User: The target is NADPH-dependent 7-cyano-7-deazaguanine reductase from Vesicomyosocius okutanii subsp. Calyptogena okutanii.

Target sequence: MSSQPNKNLKVFDNPNIERNFIIQINMPEFTCLCPKTGQPDFATLYLEYIADKVCIELKSLKMYIWSYRSKGEFHEAVTNKILDDLIQISNPRFMRLKAIFNVRGGIYTTIIAEYQQKNWTFKTKIDLQYQG

Starting antibody Fv, numbered sequentially along each chain: VH: QVQLVQSGAEVKKPGASVKVSCKASGYTFTNFALHWVRQAPGQGLEWIGYINPDDGETYYNQKFKNRVTMTRDTSTSTAYMELSRLRSEDTAVYYCARVNTVDGKGPGDLPIWGQGTTLTVSS VL: DIQMTQSPSSLSASVGDRVTITCKASQSLRYDPKNYLNWYQQKPGKAPKLLIYAASLLQSGVPSRFSGSGSGTDFTLTISPVQAEDFATYYCQQDYSDPVTFGAGTKLELK

A model of the two together, with the target as the first chain:
Amino acid sequence: MSSQPNKNLKVFDNPNIERNFIIQINMPEFTCLCPKTGQPDFATLYLEYIADKVCIELKSLKMYIWSYRSKGEFHEAVTNKILDDLIQISNPRFMRLKAIFNVRGGIYTTIIAEYQQKNWTFKTKIDLQYQG
Amino acid sequence: QVQLVQSGAEVKKPGASVKVSCKASGYTFTNFALHWVRQAPGQGLEWIGYINPDDGETYYNQKFKNRVTMTRDTSTSTAYMELSRLRSEDTAVYYCARVNTVDGKGPGDLPIWGQGTTLTVSS
Amino acid sequence: DIQMTQSPSSLSASVGDRVTITCKASQSLRYDPKNYLNWYQQKPGKAPKLLIYAASLLQSGVPSRFSGSGSGTDFTLTISPVQAEDFATYYCQQDYSDPVTFGAGTKLELK
């Protein structure tokens, strides 16, 4: 039994396609498995994006994120995979994913991955904020 | 409603010039690149170039570089494409088209098209 | 310049058929993770209509019987099932770089 995470993702039409606005989504209970030990890794995910034609539907995003609970992933790989999957289904003008992994062996890991459409220029002085 | 309305059909002789207009409505004209694309009878689509209406910056297909000029008038929300030294091969329908993405420049997908302007060049 | 090669140049189909049209770029259209490839439908006397953007994403208002796939240099538009209103000419277009280029078109005709 397998599900490809991006098959569960859904989008809806951006109701305000002709302006830039920031969508911020906090997912504080992200869980995946350490690929070396099989033990749970825990993280808080901060997703920020400026939508283009479509916005990401929140129920499907929740199910997509939950699907990682049984997957062994390196912190860097899973953060970039989630970002890539979200870009592929929504083609945002800008997207940033910050993953703050719980301390392990006295070390915190924070992964920040970013995307911007090739021909789009961020003209706004909107201050993109993080909690962390 | 977002709309692009183009000027009417033109008949020209070889060597003349034509200026086609594209009037935009229903959106902020300066926030989106406008492209020009033509189609000769029975042929495919041929890209001519684009203009960024905010600063007037243009990029032309090299095939047309010495014969095409794209301009705009922000006070009337109208873009123009002028093609000079016309040849019979320039007989085509000329379209303006707008990119999707606000504040996007240059290449993009084109969801909004004008109705087309037919140009006939004959002696 | 990026050349776009479409095939076939024409094909015939019946209502209800599955149709596949291909588009090959002379260089990669991928700016990771997005593929800069769009598909348009054009009926005689009408402007082109955007169907698919970013290789696989459906434009708003376009029926789900249209789908796009592929990556890099090789792309496919699929229509399944074909409806009466789908007989038209289809164009691929790259928006990866200047100059923008289109495929030569594929005419879909009623069998």
């Amino acid at each position: 039994m397998s599900s490809q995470p991006n098959k569960n993702l859904k989008v809806f039409d951006n109701p305000n396609i002709e302006r830039n606005f920031i969508i911020q989504i906090n997912m504080p209970e992200f869980t995946c498995l350490c690929p070396k030990t099989g033990q749970p890794d825990f993280a808080t995910l901060y997703l920020e994006y400026i939508a283009d034609k479509v916005c990401i539907e929140l129920k499907s995003l929740k199910m997509y994120i939950w699907s990682y609970r049984s997957k062994g992933e390196f912190h860097e790989a899973v953060t970039n995979k989630i970002l890539d999957d979200l870009i592929q289904i929504s083609n945002p003008r800008f997207m940033r994913l910050k993953a703050i992994f719980n301390v392990r062996g006295g070390i915190y890991t924070t992964i920040i991955a970013e995307y911007q459409q090739k021909n789009w220029t961020f003209k706004t002085k909107i201050d993109l904020q993080y909690q962390g | 409603q977002v709309q692009l309305v183009q000027s009417g059909a033109e008949v020209k002789k070889p060597g003349a010039s034509v200026k086609v207009s594209c009037k935009a409505s229903g959106y902020t004209f300066t926030n989106f690149a406008l492209h020009w694309v033509r189609q000769a009878p029975g042929q495919g689509l041929e890209w001519i170039g684009y203009i960024n209406p905010d600063d007037g910056e243009t990029y032309y297909n090299q095939k047309f570089k010495n014969r095409v000029t794209m301009t705009r008038d922000t006070s009337t929300s109208t873009a123009y494409m002028e093609l000079s030294r016309l040849r019979s091969e320039d007989t085509a329908v000329y379209y303006c088209a707008r990119v999707n993405t606000v504040d996007g420049k240059g290449p993009g997908d084109l969801p909004i098209w004008g109705q087309g302007t037919t140009l006939t060049v004959s002696s | 310049d990026i050349q776009m090669t479409q095939s076939p140049s024409s094909l015939s189909a019946s209502v209800g058929d599955r149709v596949t049209i291909t588009c090959k770029a002379s260089q990669s259209l991928r700016y990771d993770p997005k593929n800069y490839l769009n598909w348009y439908q054009q009926k005689p006397g009408k402007a082109p209509k955007l169907l698919i953007y970013a290789a696989s994403l459906l434009q708003s208002g376009v029926p789900s019987r249209f789908s796009g796939s592929g990556s890099g240099t090789d792309f496919t538009l699929t229509i399944s099932p074909v409806q009466a209103e789908d007989f038209a000419t289809y164009y691929c277009q790259q928006d990866y770089s200047d100059p923008v280029t289109f495929g030569a078109g594929t005419k879909l005709e009623l069998k």

Expert: All structures and binding outcomes here are computational predictions, and none has been measured.

User: What does heavy Lys105His do?

Expert: Predicted affinity is about the same, so the starting design remains the incumbent. Lysine and histidine both hydrogen-bond through their backbone to the backbone of target Asn119. That bond needs no particular side chain, which may explain the tolerance.

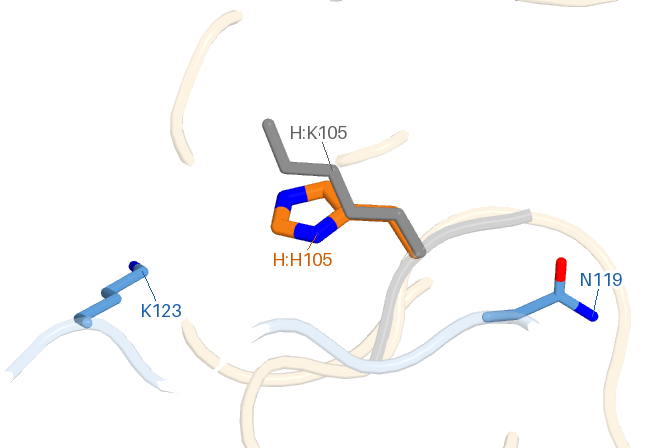
Heavy Lys105His near target Asn119 and Lys123, with the old side chain gray, the new one orange and target residues blue. Only one of the repeated predictions is pictured each time, with dashes for its possible hydrogen bonds; only those that persist from model to model count as bonds in the text.

User: And heavy Asp103Thr?

Expert: The predicted effect is neutral, and the edit is not kept. Aspartate hydrogen-bonds to target Asn20 and forms a salt bridge with target Lys123, whereas threonine only grazes target Asn20 and Trp120. New hydrogen bonds from heavy Thr28 and Asn31 to target Glu18 may offset the losses.

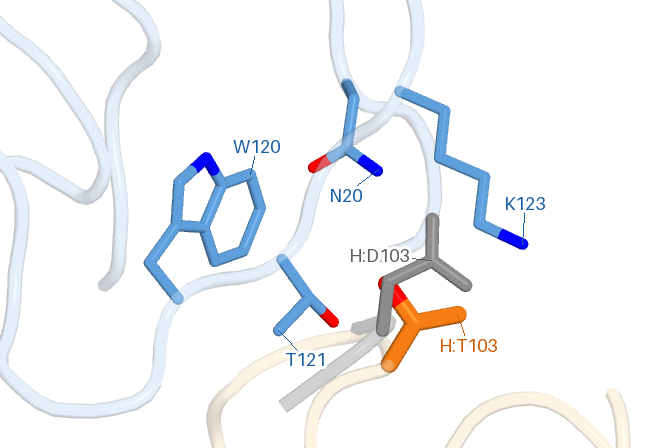
Heavy Asp103Thr beside target Asn20, Trp120 and Lys123.

User: What about heavy Asp103His?

Expert: Predicted affinity again hardly moves, and the incumbent stays. Histidine gives up aspartate's contacts with target Asn20 and Lys123, while its backbone hydrogen-bonds to target Thr121. The negative charge here appears dispensable.

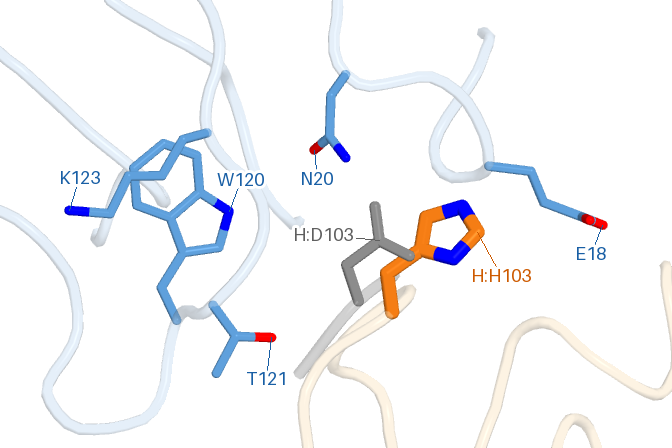
Heavy Asp103His with target Asn20, Thr121 and Lys123.

User: How does light Lys34Trp fare?

Expert: Predicted affinity is far lower, and the variant is dropped. Lysine lies against target Asn91 and hydrogen-bonds to it. With tryptophan, the complex cannot be modelled reliably, so there are no new contacts to interpret. The broad, rigid ring may not fit where a flexible lysine does, but that is a guess.

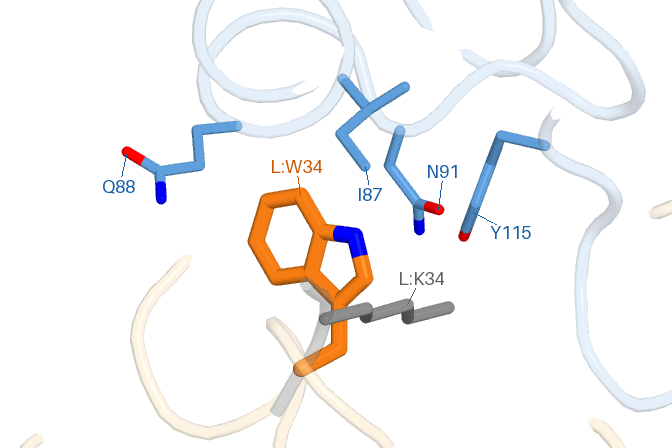
Light Lys34Trp near target Ile87, Gln88 and Asn91.

User: What happens with light Asp32Arg?

Expert: The predicted effect is positive, and this variant becomes the incumbent. The original aspartate, in light CDR1, sits close to target Asp84, putting negative charges together. Arginine forms a salt bridge with that same residue. Turning repulsion into attraction is the likeliest reason for the gain, and neighboring light Tyr31 and Pro33 also pick up packing against target Tyr115 and Gln88, respectively.

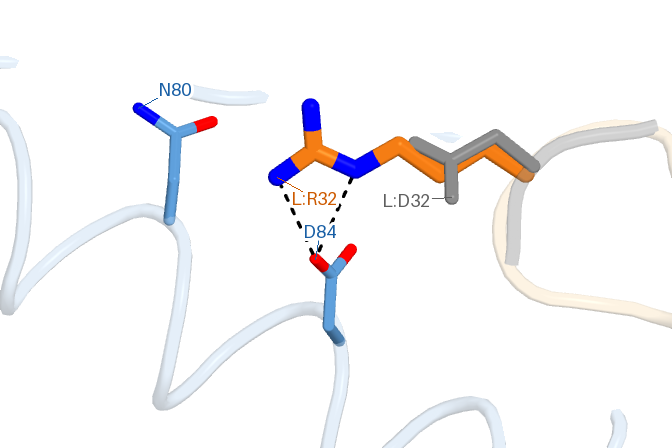
Light Asp32Arg with target Asn80 and Asp84.

User: On that background, what does heavy Asn100His do?

Expert: It lowers predicted affinity and is set aside. Asparagine, in heavy CDR3, hydrogen-bonds to target Asp52 and rests against target Lys53. Histidine keeps these contacts and also reaches target Ile17. However, heavy Thr28 loses its hydrogen bonds to target Glu18, and heavy Asp54 its salt bridge to target Lys123. Accommodating the ring may shift the surrounding loops.

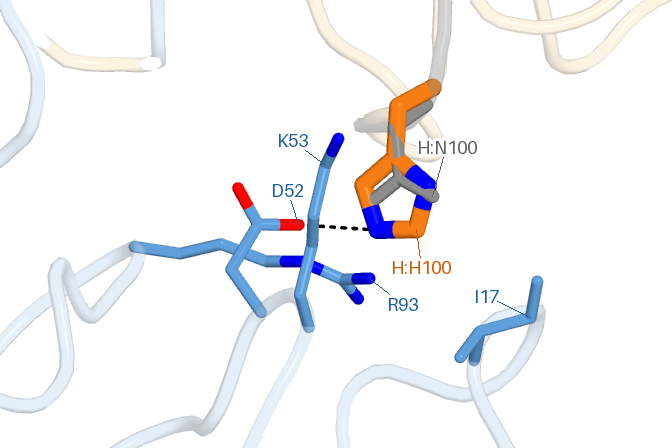
Heavy Asn100His among target Ile17, Asp52 and Lys53.

User: How does heavy Asp103Tyr compare?

Expert: Its predicted effect is negative, so aspartate stays. Tyrosine lies against target Asn20 and Lys123 without aspartate's hydrogen bond or salt bridge, and heavy Thr101 and Val102 lose contacts with target Trp120. Since threonine and histidine are tolerated on the starting design, tyrosine's greater bulk is a likelier cause than the missing charge.

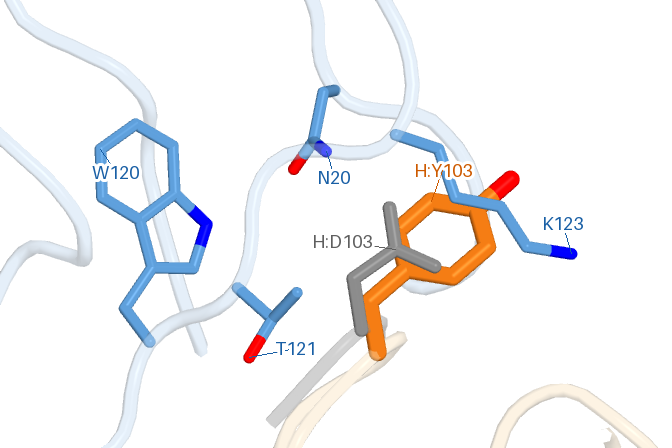
Heavy Asp103Tyr beside target Asn20, Trp120 and Lys123.

User: What about light Tyr96Trp?

Expert: Predicted affinity is essentially unchanged, as is the incumbent. Either aromatic residue packs against target Lys118 and hydrogen-bonds to it through the binder's backbone. The larger ring seems to add nothing useful.

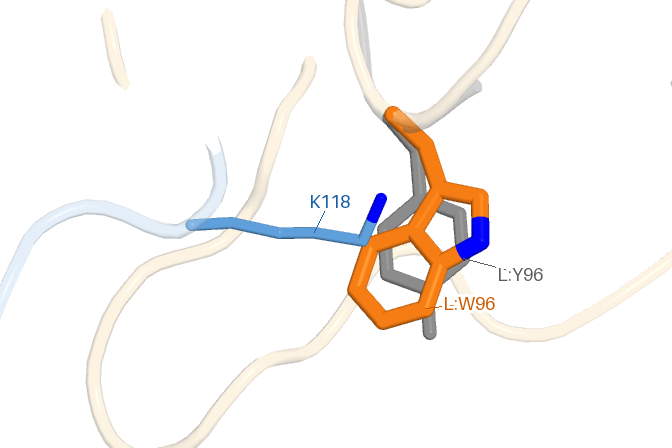
Light Tyr96Trp next to target Lys118.

User: And heavy Asp103Ser?

Expert: This variant is level with the incumbent in predicted affinity and is not adopted. Serine preserves the hydrogen bond to target Asn20 and touches target Trp120, but lacks the salt bridge to target Lys123. That again suggests the bridge contributes little.

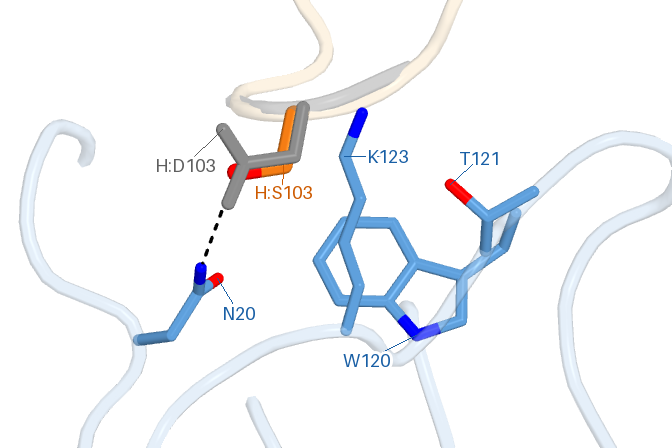
Heavy Asp103Ser with target Asn20, Trp120 and Lys123.

User: What does light Lys34Ile do?

Expert: Predicted affinity is higher, and the edit joins light Asp32Arg in the incumbent. Isoleucine loses lysine's hydrogen bond to target Asn91 but still packs there, and adds a hydrophobic contact with target Ile87. Nearby, light Tyr31 gains a hydrogen bond to the backbone of target Gln116 and packing against target Gln117. Taken with the tryptophan result, this suggests a site that suits a compact nonpolar side chain but has limited room.

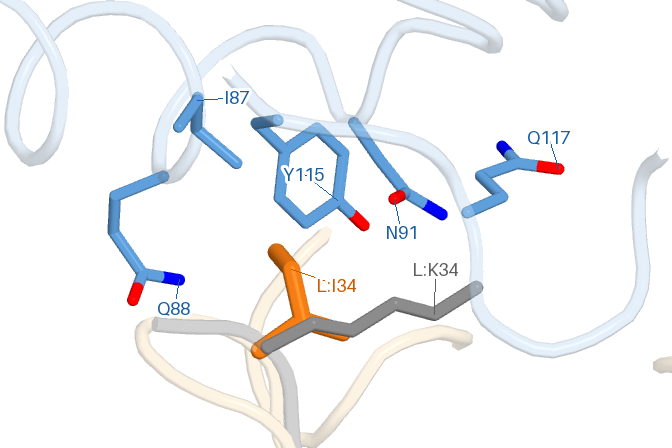
Light Lys34Ile among target Ile87, Asn91 and Gln117.

User: How about heavy Val102Pro?

Expert: The predicted effect is slightly positive, enough to carry the edit into the incumbent. Like valine, proline sits against target Glu18 and Arg93 and makes a backbone hydrogen bond to target Trp120. Some contacts elsewhere disappear, including the salt bridge from heavy Asp54 to target Lys123, so contacts do not explain the gain. Proline restricts the backbone and may help hold heavy CDR3 in its bound shape.

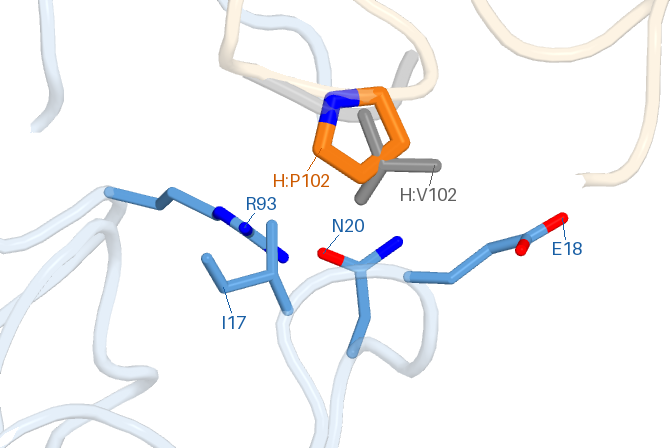
Heavy Val102Pro near target Glu18 and Arg93.

User: What comes of light Tyr53Ala?

Expert: There is no clear change in predicted affinity, and tyrosine is retained. This framework position touches target Lys53 with either side chain. The ring seems unnecessary, although a new hydrogen bond from heavy Asn100 to that lysine could mask a loss.

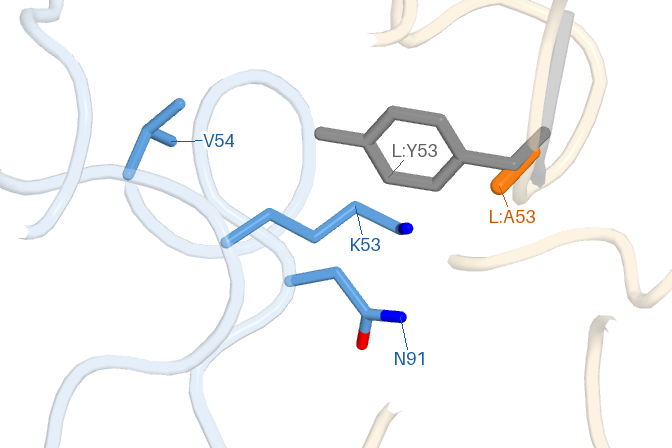
Light Tyr53Ala with target Lys53, Val54 and Asn91.

User: And heavy Asn31His?

Expert: The predicted effect is neutral, leaving the incumbent in place. Asparagine in heavy CDR1 hydrogen-bonds to target Glu18, and histidine does too. Both can donate a hydrogen bond to a carboxylate, which probably makes them interchangeable here.

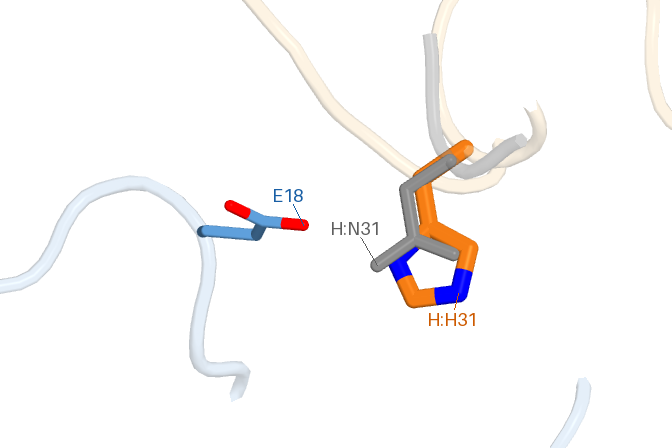
Heavy Asn31His next to target Glu18.

User: How does light Tyr31Lys fare?

Expert: Predicted affinity is lower, so the edit is discarded. Tyrosine lies against target Tyr115, Gln117 and Lys118 while hydrogen-bonding to the backbone of target Gln116. Lysine keeps that bond and the contact with target Lys118 but loses the other packing. A flexible chain seems a poor substitute for a flat ring on this surface.

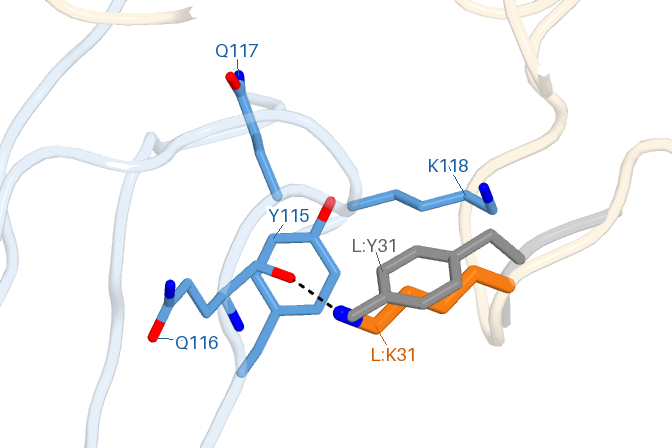
Light Tyr31Lys along target Tyr115, Gln116, Gln117 and Lys118.

User: What about heavy Thr101Lys?

Expert: Its predicted effect is slightly negative, and threonine stays. Threonine hydrogen-bonds to target Asp52 and nestles against it and target Arg93. Lysine does not pair with that aspartate, reaching instead to target Gln117 and Trp120, while heavy Asn100 loses its hold on target Asp52 and Lys53. The new contacts may only partly repay what the short polar side chain provides.

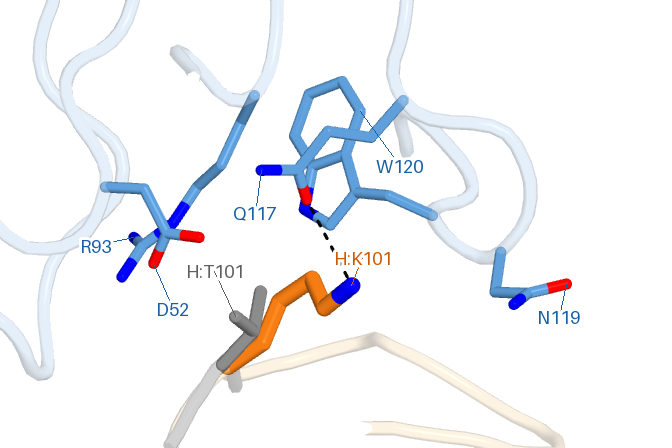
Heavy Thr101Lys among target Asp52, Arg93, Gln117 and Trp120.

User: What happens with heavy Pro102Trp?

Expert: The variant has lower predicted affinity, so proline is kept. Tryptophan retains the packing against target Glu18 and Arg93, extends to target Asn20 and Thr124, and hydrogen-bonds to the backbone of target Glu18. Yet the backbone bond to target Trp120 goes, and heavy Asn100 and Thr101 both lose their hydrogen bonds to target Asp52. The large ring plausibly wins its own contacts by displacing its neighbors.

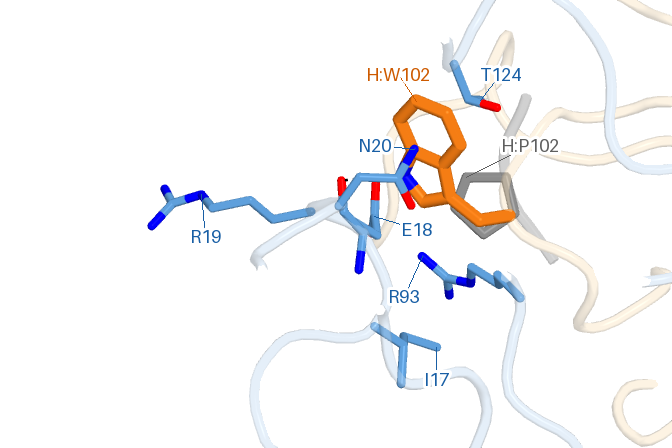
Heavy Pro102Trp with target Glu18, Asn20, Arg93 and Thr124.

User: And heavy Pro107Gly?

Expert: Predicted affinity stays about level, and the incumbent stands. Proline only brushes target Asn119, and glycine makes no consistent contact with the target. This part of heavy CDR3 appears peripheral to the interface.

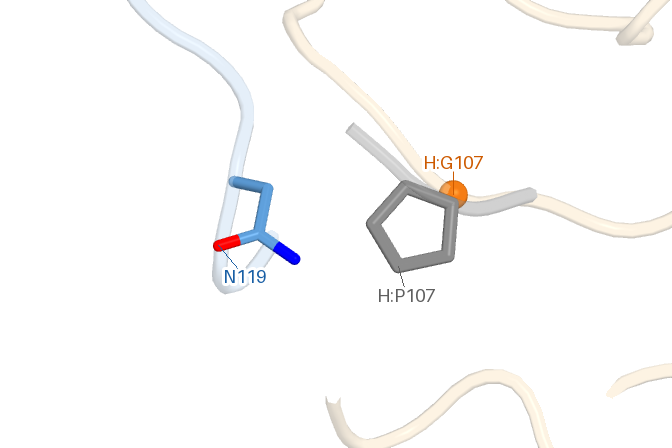
Heavy Pro107Gly near target Asn119.

User: What does light Gln59Asp do?

Expert: Predicted affinity is slightly lower, and the edit is left out. Glutamine in light CDR2 hydrogen-bonds to target Lys53, and aspartate makes a salt bridge there instead. That exchange alone does not explain the decline. The cost of stripping water from a charged group may contribute, as may the lost backbone bond from heavy Pro102 to target Trp120.

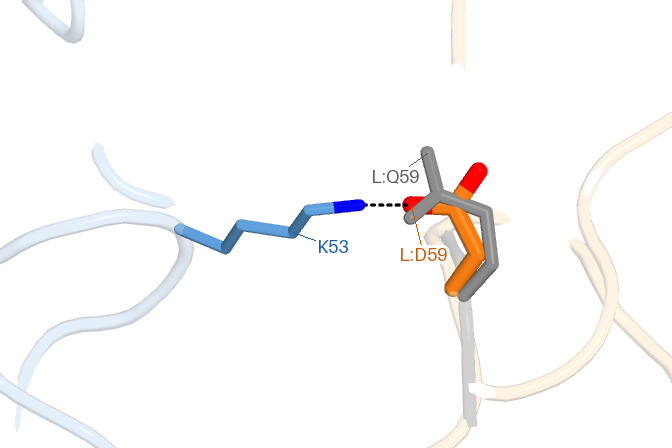
Light Gln59Asp beside target Lys53.

User: How about light Tyr31His?

Expert: The predicted effect is neutral, so tyrosine remains. Histidine loses the contact with target Gln117 but keeps the packing against target Tyr115 and Lys118 and the bond to the backbone of target Gln116. Compared with lysine at this position, it suggests that a ring against target Tyr115 is the useful feature.

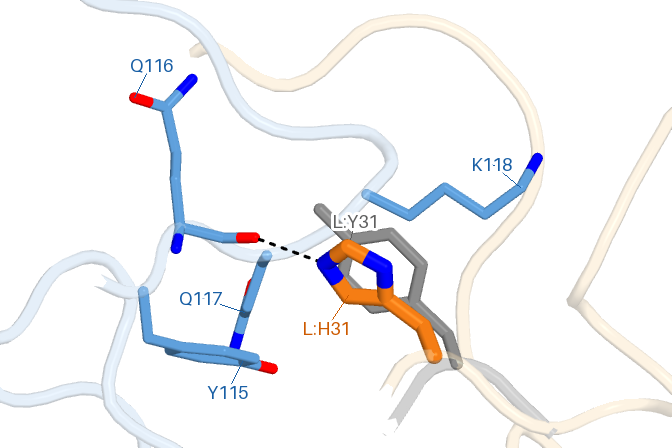
Light Tyr31His along target Tyr115, Gln116, Gln117 and Lys118.

User: Which design is best overall?

Expert: It is light Asp32Arg + light Lys34Ile + heavy Val102Pro. Its predicted affinity is far higher than the starting design's, and its interface is modelled with confidence.

Final design: VH: QVQLVQSGAEVKKPGASVKVSCKASGYTFTNFALHWVRQAPGQGLEWIGYINPDDGETYYNQKFKNRVTMTRDTSTSTAYMELSRLRSEDTAVYYCARVNTPDGKGPGDLPIWGQGTTLTVSS VL: DIQMTQSPSSLSASVGDRVTITCKASQSLRYRPINYLNWYQQKPGKAPKLLIYAASLLQSGVPSRFSGSGSGTDFTLTISPVQAEDFATYYCQQDYSDPVTFGAGTKLELK

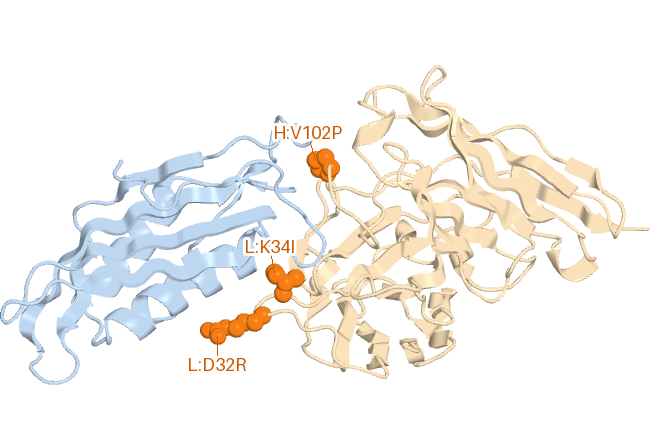
The whole final complex, with the target pale blue, the binder pale orange and the side chains that differ from the start as orange spheres.

User: What does this target want from a binder?

Expert: The predictions favor a light CDR1 matched to the target helix carrying Asp84 and Ile87. That means a positive side chain at light 32, opposite target Asp84, and a compact hydrophobic one at light 34, against target Ile87 and Asn91. At light 31, they favor a hydrogen-bonding ring, tyrosine or histidine, against target Tyr115.

In heavy CDR3, they favor short polar residues at 100 and 101 that bond to target Asp52, with a slight preference for proline over valine at 102. Heavy 103 accepts aspartate, serine, threonine or histidine. Heavy 31, 105 and 107 and light 53 and 96 each tolerate the one replacement tried. The modelled interface also includes heavy CDR1 against target Glu18, heavy Asp109 paired with target Lys53, and light Tyr36 and Tyr96 around target Lys118.

The predictions disfavor extra bulk at light 34 above all, and also histidine at heavy 100, tryptophan at heavy 102, tyrosine at heavy 103 and lysine at light 31. Added charge is not automatically useful either: lysine at heavy 101 and aspartate at light 59 are each slightly unfavorable despite an opposite charge nearby. The charge edit that helps is the one that also removes a likely repulsion.